# Designing a minibinder for a Mytilus HEPN domain

The target is a DZIP3-like HEPN domain-containing protein from Mytilus.

Target sequence: MVKVALNILADVLFDLLRLETYRDPTYLLCSRSQCDITFLYGEHRRMNKHIPSNSSKRHCPWGGHWPDIAVTDNALGDDIERIRLTRNELQHMKIFPLENTRYTELCTILQDVLNRFDKHINPSHLYTDRLNKILENTVEREDVECFKLEIKSKL

Starting binder: GLEELQRAFAITDRQIDTSLDMRKANAGSERARHYYTREILRLMMRFNQLAKEIIAEEARLAQ

In silico complex, binder last:
Amino acid sequence: MVKVALNILADVLFDLLRLETYRDPTYLLCSRSQCDITFLYGEHRRMNKHIPSNSSKRHCPWGGHWPDIAVTDNALGDDIERIRLTRNELQHMKIFPLENTRYTELCTILQDVLNRFDKHINPSHLYTDRLNKILENTVEREDVECFKLEIKSKL
Amino acid sequence: GLEELQRAFAITDRQIDTSLDMRKANAGSERARHYYTREILRLMMRFNQLAKEIIAEEARLAQ
Repeated sequence: MVKVALNILADVLFDLLRLETYRDPTYLLCSRSQCDITFLYGEHRRMNKHIPSNSSKRHCPWGGHWPDIAVTDNALGDDIERIRLTRNELQHMKIFPLENTRYTELCTILQDVLNRFDKHINPSHLYTDRLNKILENTVEREDVECFKLEIKSKL
Repeated sequence: GLEELQRAFAITDRQIDTSLDMRKANAGSERARHYYTREILRLMMRFNQLAKEIIAEEARLAQ
């Protein structure tokens, strides 16, 4: 589950990098199998083409944390930052039902991020379709009912 | 106010159940399954957010 979601995110960053470099004969794009999110993020940050909005006015617009990205910040660089931050959280999570409300929040963030990349990249197989197929198996009625009971217990 | 938040919370609770029912009723359509799965997740996020706001408002009123 998490591994498949991380592969979608890596595909996004790889496809974006290919799109930005295909007319540059001096850029040697690695094979997709040799790239992970860490490498791909580093290349986008180094190229600095899709600069994050930097609404927090930090010295460097890259490398921030979730509070440094406003909800309305929807530049491609903001979404590249969201991919990095989501990957970092997912690496430290066990894959369990929707008991973890943060997991649900991350899935919603990813759907919005991937929707914007579908429009920008227009891949042959939409990233959102790939994510939604995975999520169908994790958003069963019983899981949703447990989530609602967990939330209600805190009231 | 608190009553408005509680009403929105109850409405969102019912909207989640409706979306689950609609997904089951339309299980033969891949597009419908994806649409309602996305809607369920959006509503779950709203449900969680409303709960946080209710807790914060109750804390404010207790001061």

Every structure and binding outcome here comes from prediction, not from measurement.

## Round 1: F9M

The binder's F9, on helix 1, rests against target I151, K152 and L155. Would one anticipate F9M to bind less well than the starting design?

Prediction: No, comparable binding is anticipated. M9 keeps only L155, so the ring's wider reach seems dispensable. The starting design remains the current lead.

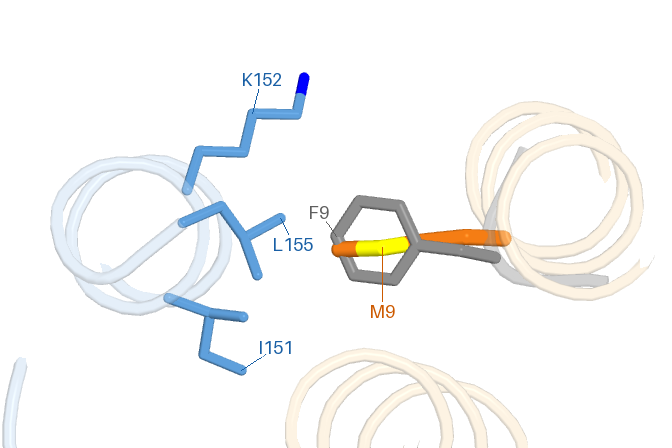
F9M beside target I151, K152 and L155, with the old side chain gray, the new one orange and target residues blue. Each close-up shows one of several predicted models, with close polar atoms joined by dashes; the discussion ignores those that don't recur across predictions.

## Round 2: F47Y

On binder helix 2, F47 lies against target K148, I151 and K152. What does F47Y do to the strength of the complex?

Prediction: Nothing notable. Y47 keeps K148 and I151 but loses K152, and its hydroxyl finds no evident partner. F47 stays.

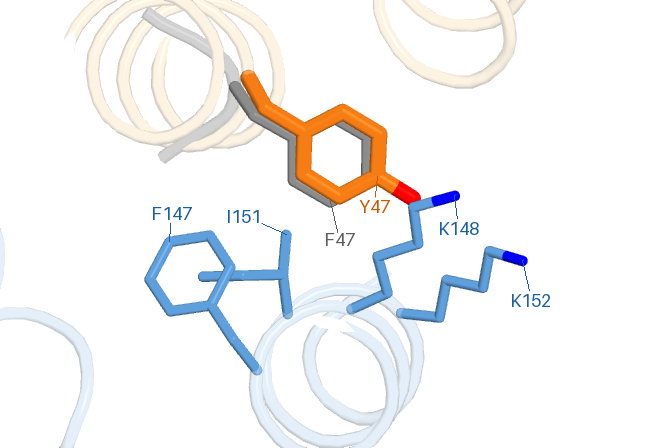
F47Y with target F147, K148, I151 and K152.

## Round 3: R23L

Binder R23, on helix 1, hydrogen-bonds to the backbone of target V139. Weaker or stronger: the binder with R23L?

Prediction: Neither. Leucine cannot make that bond and only grazes V139, suggesting the bond contributes little. The edit is set aside.

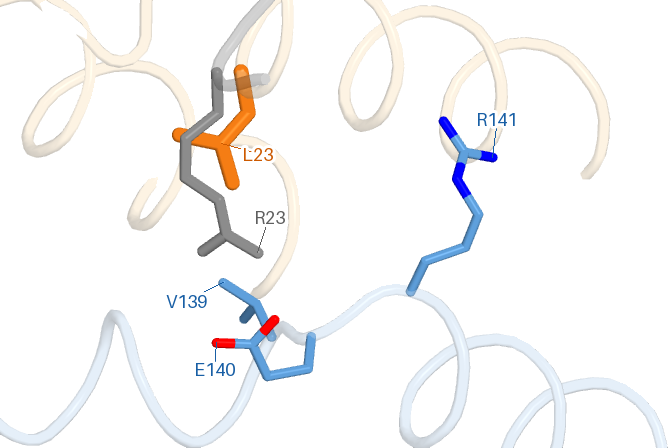
R23L near target V139, E140 and R141.

## Round 4: L41M

Binder L41, on helix 2, meets the target's hydrophobic L135 and V139. Should L41M bind less well than the current lead?

Prediction: No, similar binding is expected. The longer M41 keeps both partners and also reaches target T104 and C107, with no apparent benefit. L41 stays.

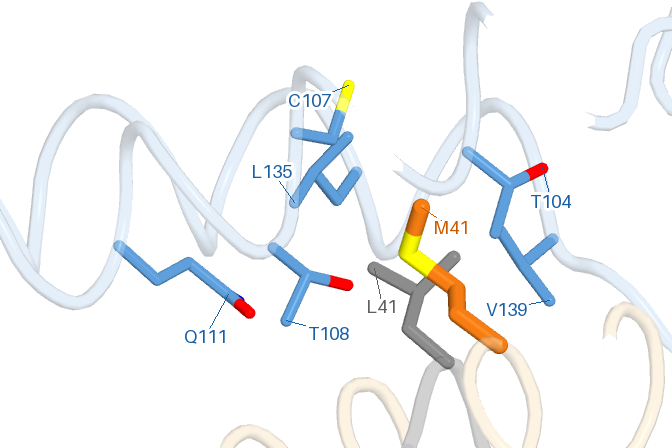
L41M among target T104, C107, T108, Q111, L135 and V139.

## Round 5: D13E+D17K+R23D

On binder helix 1, D13 forms salt bridges with target K148 and K152, D17 pairs with K148, and R23 bonds to the V139 backbone. How do these edits affect the strength of the complex?

Prediction: They weaken it greatly and are dropped. E13 keeps both bridges, but K17 and D23 have no lasting target contact. Placing a positive charge near K148 may be costly, though the combined edits hide the cause.

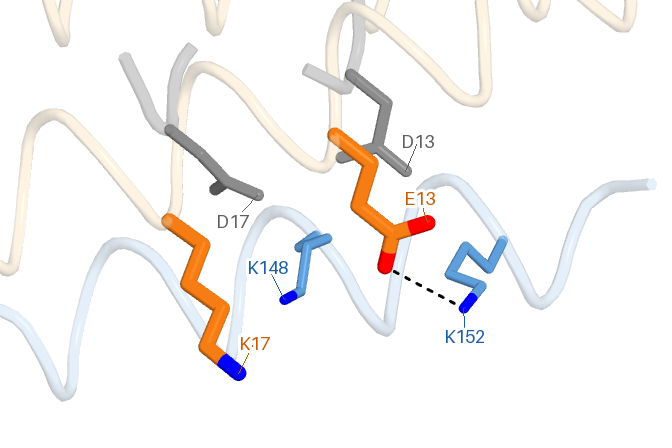
D13E and D17K with target K148 and K152.

## Round 6: R23Q

Glutamine replaces the binder arginine that bonds to target V139's backbone. Weaker or stronger with R23Q?

Prediction: Neither. Q23 just brushes V139. As with leucine, a neutral residue seems acceptable here even without the bond. R23 stays.

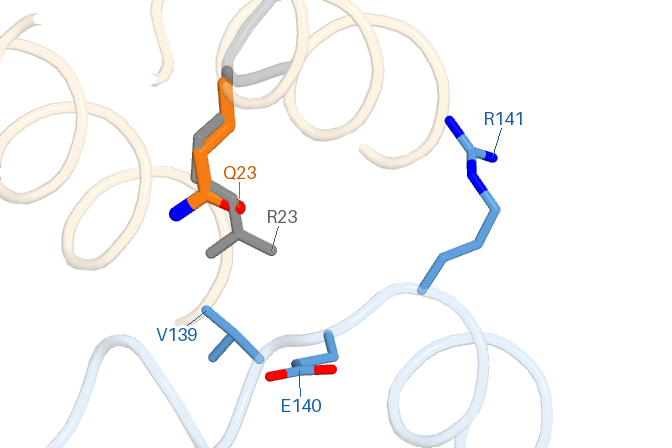
R23Q near target V139, E140 and R141.

## Round 7: R33P+T37N+M45A

On binder helix 2, R33 forms a salt bridge with target E136, T37 touches L135 and V139, and M45 touches T108. Would one anticipate weaker binding from this variant?

Prediction: No, comparable binding is anticipated. P33 loses the bridge, N37 shifts to E136, and A45 only skims T104 and T108. The old contacts may be modest contributors, or the edits may offset one another. None is kept.

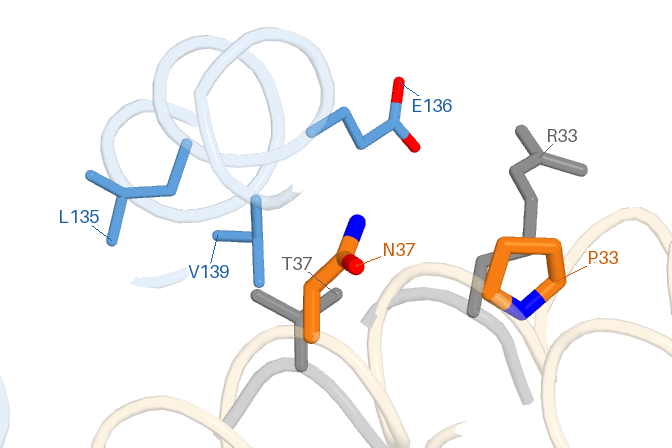
T37N and R33P with target L135, E136 and V139.

## Round 8: I55M

Late in binder helix 2, I55 lies against target K154 and L155. What does I55M do to the complex's strength?

Prediction: Nothing notable. M55 touches the same pair, so isoleucine's branched shape appears unnecessary. The current lead is unchanged.

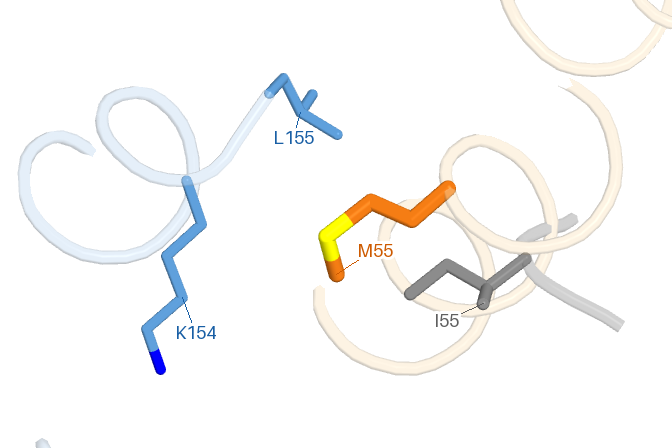
I55M beside target K154 and L155.

## Round 9: D13E

Binder D13, which bridges target K148 and K152, now changes alone. Is the D13E binder weaker or stronger?

Prediction: Neither, and D13 stays. The longer acid preserves both salt bridges. This points to D17K, R23D or their combination as the likely trouble in round 5.

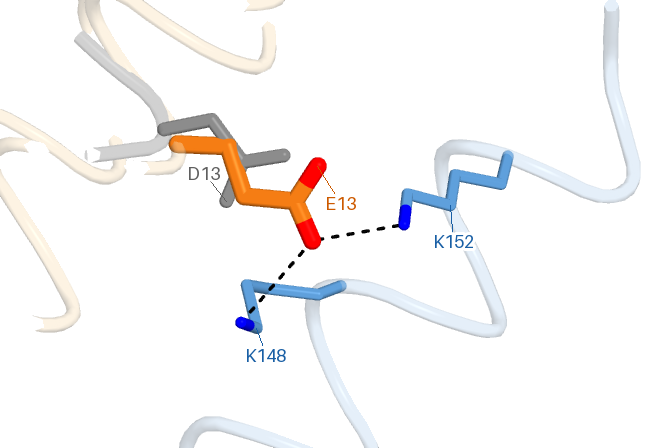
D13E with target K148 and K152.

## Round 10: D17N

Binder D17 pairs its negative charge with target K148. Would one expect D17N to bind less well than the current lead?

Prediction: No, about equally well. N17 substitutes a hydrogen bond to K148 for the salt bridge, so a neutral polar partner appears sufficient. D17 stays.

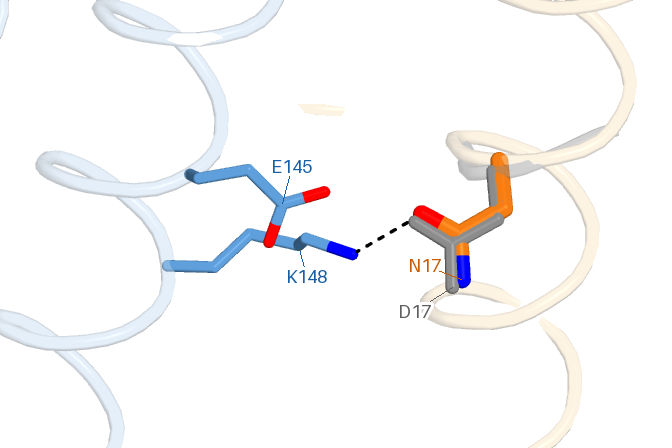
D17N near target E145 and K148.

## Round 11: M45P

Binder M45, midway along helix 2, touches target T108. What does M45P do to the strength of the complex?

Prediction: Strengthens it, making this variant the current lead. P45 settles against target L98, E99, N100 and T101, where a loop enters a helix. Proline often disrupts helices, but its compact ring may fit this corner well. Elsewhere, binder H34 gains a hydrogen bond to target N132, and binder E30 comes close to the like-charged target D129.

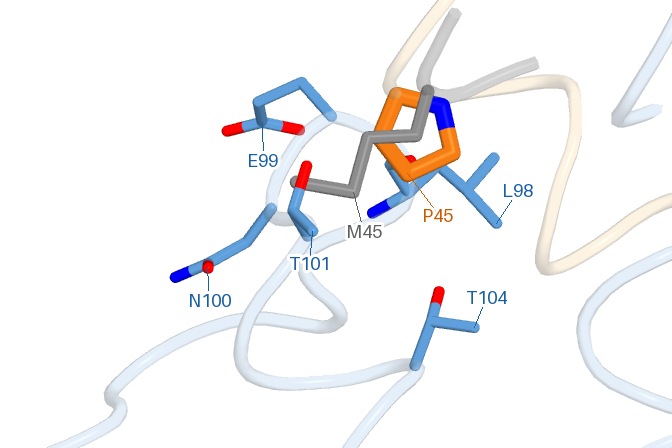
M45P with target L98, E99, N100, T101 and T104, the old binder overlaid on the new pose.

## Round 12: I55Q

Binder I55 makes nonpolar contact with target K154 and L155. Weaker or stronger: the binder with I55Q?

Prediction: Neither. Q55 hydrogen-bonds to the K154 backbone and still touches L155, perhaps an even trade of packing for polar contact. The edit is not adopted here.

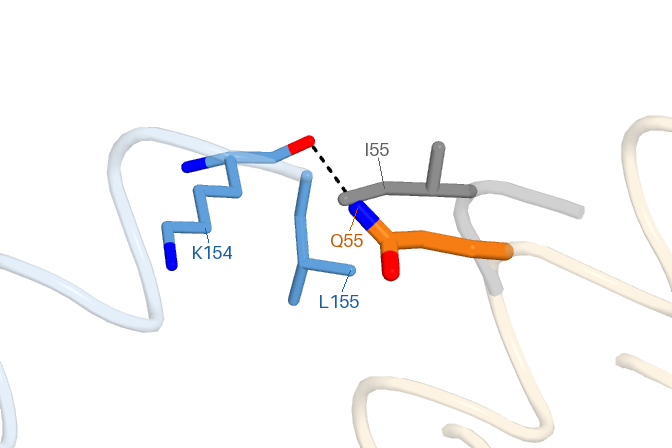
I55Q beside target K154 and L155.

## Round 13: R38N+P45A+N48K

On helix 2 of the current lead, R38 touches target C107 and hydrogen-bonds to T108, P45 sits against L98 through T101, and N48 meets E99 and F147. Would one anticipate this variant to bind less well?

Prediction: Yes, weaker binding is anticipated, and the edits are dropped. N38 hydrogen-bonds to Q111, while K48 bonds to the E99 backbone and touches I151. A45 has no stable contact, and binder L41 loses a backbone hydrogen bond to target T104. Removing proline is a plausible cause, but is not isolated here.

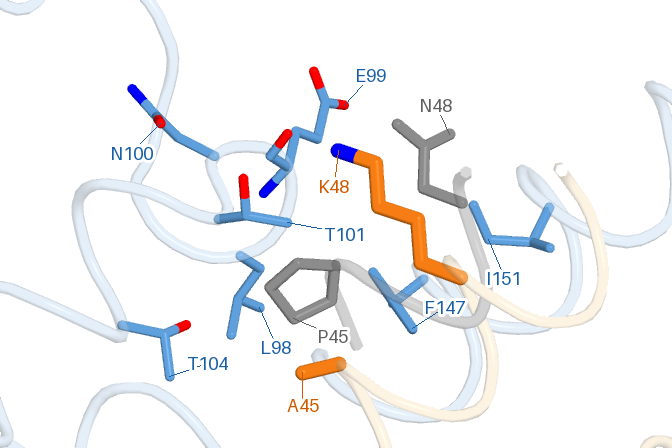
N48K and P45A with target L98, E99, N100, T101, T104, F147 and I151.

## Round 14: D13I+F47I+I55R

Binder D13 bridges target K148 and K152, F47 covers those lysines and I151, and I55 meets K154 and L155. What do these edits do to binding strength?

Prediction: Nothing notable, so none is kept. I13 touches K148 without a salt bridge, I47 shifts to F147, and R55 keeps only K154. The contacts do not explain why these losses cost so little.

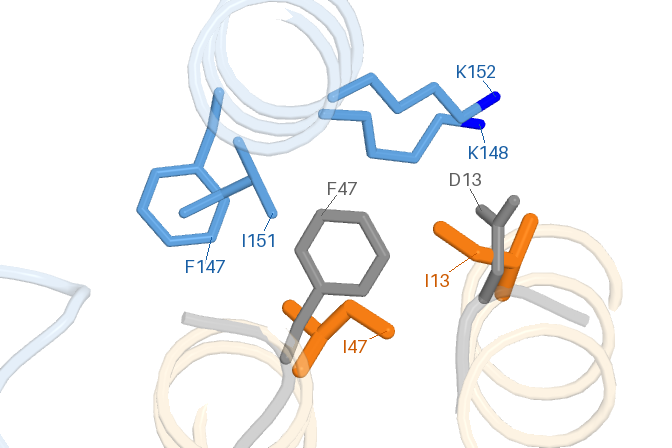
F47I and D13I with target F147, K148, I151 and K152.

## Round 15: E30K

Binder E30, early in helix 2, sits near target D129, and both are negatively charged. Weaker or stronger with E30K?

Prediction: Stronger. K30 lies against D129 and forms a salt bridge, so the gain probably comes from turning repulsion into attraction. The current lead now carries E30K+M45P.

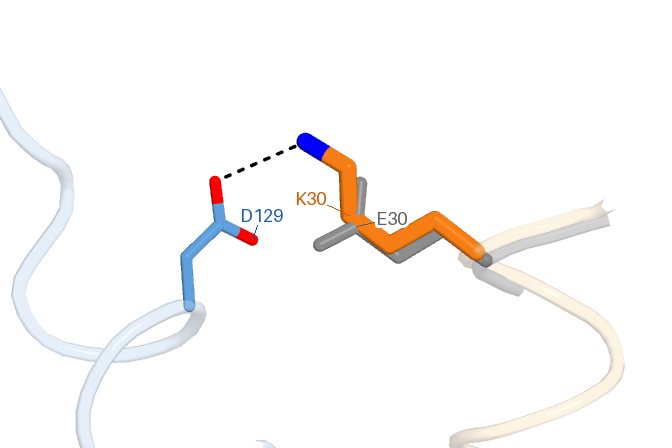
E30K opposite target D129.

## Round 16: I54L

Binder I54, on helix 2, rests on target L155. Should I54L bind less well than the current lead?

Prediction: No, similar binding is expected. L54 makes only glancing contact with L155, suggesting that close packing here matters little. I54 stays.

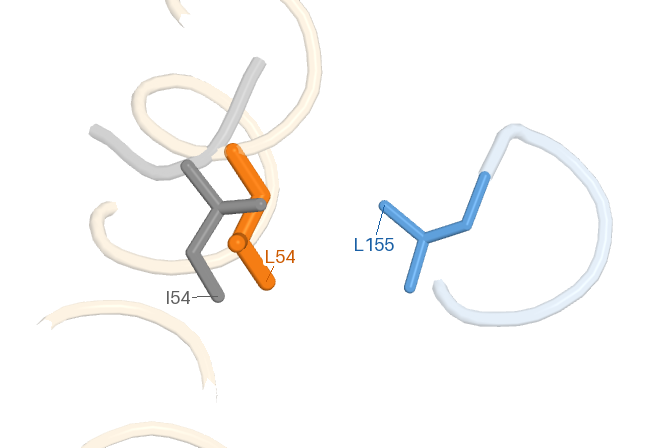
I54L beside target L155.

## Round 17: P45M

In the current lead, P45 touches target E99, N100 and T101. What does P45M do to the strength of the complex?

Prediction: Weakens it greatly, so P45 stays. M45 touches T101 and T104 but leaves the loop, and binder L41 again loses its backbone bond to T104. Proline lacks an amide hydrogen, so it may free the L41 carbonyl, one turn earlier, to bond with the target. Neither methionine nor alanine would do that.

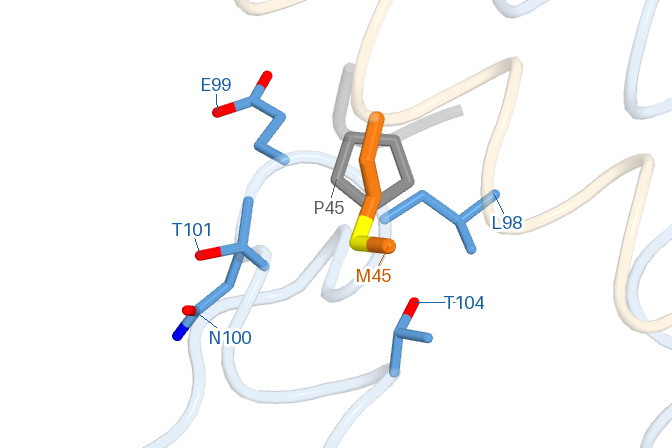
P45M with target L98, E99, N100, T101 and T104.

## Round 18: I55Q+E58K+L61Q

Binder I55 touches target K154 and L155, while E58 and L61, farther along helix 2, have no regular target partners. Is this variant weaker or stronger?

Prediction: Neither. Q55 again bonds to the K154 backbone, K58 scarcely reaches L155, and Q61 stays clear. The binder's tail seems too peripheral to matter much, and the current lead stands.

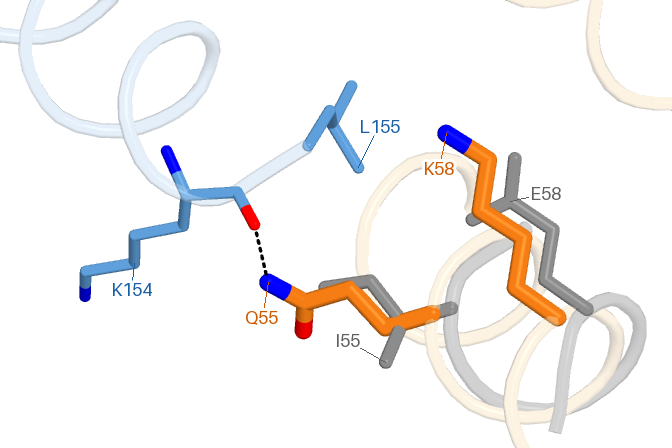
I55Q and E58K near target K154 and L155.

## Round 19: R38N+N48A+I55Q

Binder R38 hydrogen-bonds to target T108, N48 touches E99 and I151, and I55 meets K154 and L155. Would one anticipate this variant to bind less well than the current lead?

Prediction: No; one would anticipate better binding, and all three edits are kept. N38 hydrogen-bonds to Q111, the small A48 touches only E99, and Q55 bonds to the K154 backbone while retaining both neighbors. Since I55Q alone made little difference earlier, the gain may involve positions 38 and 48, but no single edit can take the credit.

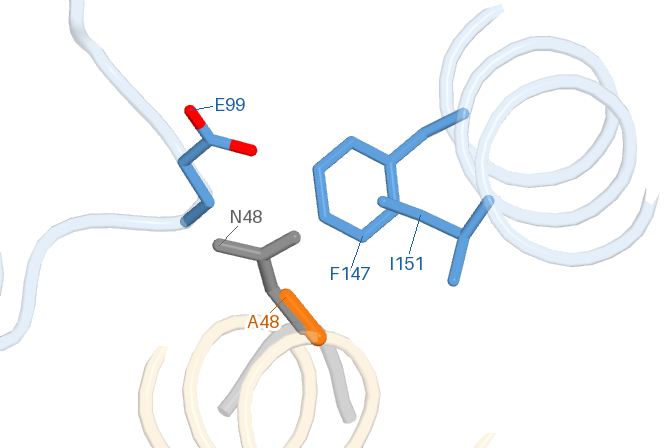
N48A with target E99, F147 and I151.

## What this target wants from a binder

The best design carries E30K+R38N+M45P+N48A+I55Q. It is predicted to bind far better than the starting design, with a confidently modelled interface.

Final binder: GLEELQRAFAITDRQIDTSLDMRKANAGSKRARHYYTNEILRLMPRFAQLAKEIQAEEARLAQ

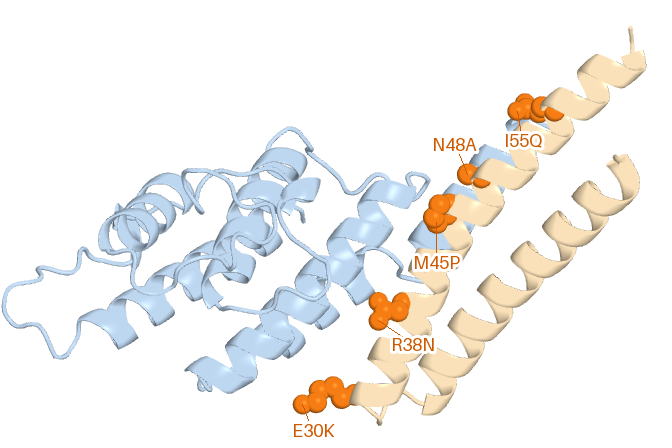
The final complex, with the target pale blue, the binder pale orange and side chains that differ from the start shown as orange spheres.

The predictions most clearly favor proline at binder position 45, against the target's E99–T101 corner, and lysine at 30, opposite target D129. They also favor the combination of a short amide at 38, alanine at 48 and glutamine at 55.

The modelled hydrophobic center sets binder L20, I40, L41, M44 and F47 against target L98, L135, V139, V144, F147 and I151. Methionine at 41 and tyrosine at 47 are tolerated, while 20, 40 and 44 are untested. Around this center, binder acids D13, D17 and D21 pair with target K148, K152 and R141, and binder R33 pairs with target E136, though not every bridge appears essential. Binder positions 9, 54 and 55, around target L155, accept substitutions with little predicted change.

The predictions argue against replacing P45 or leaving an acid facing target D129. They also caution against D17K together with R23D, whereas neutral replacements tried at either position leave predicted binding about the same.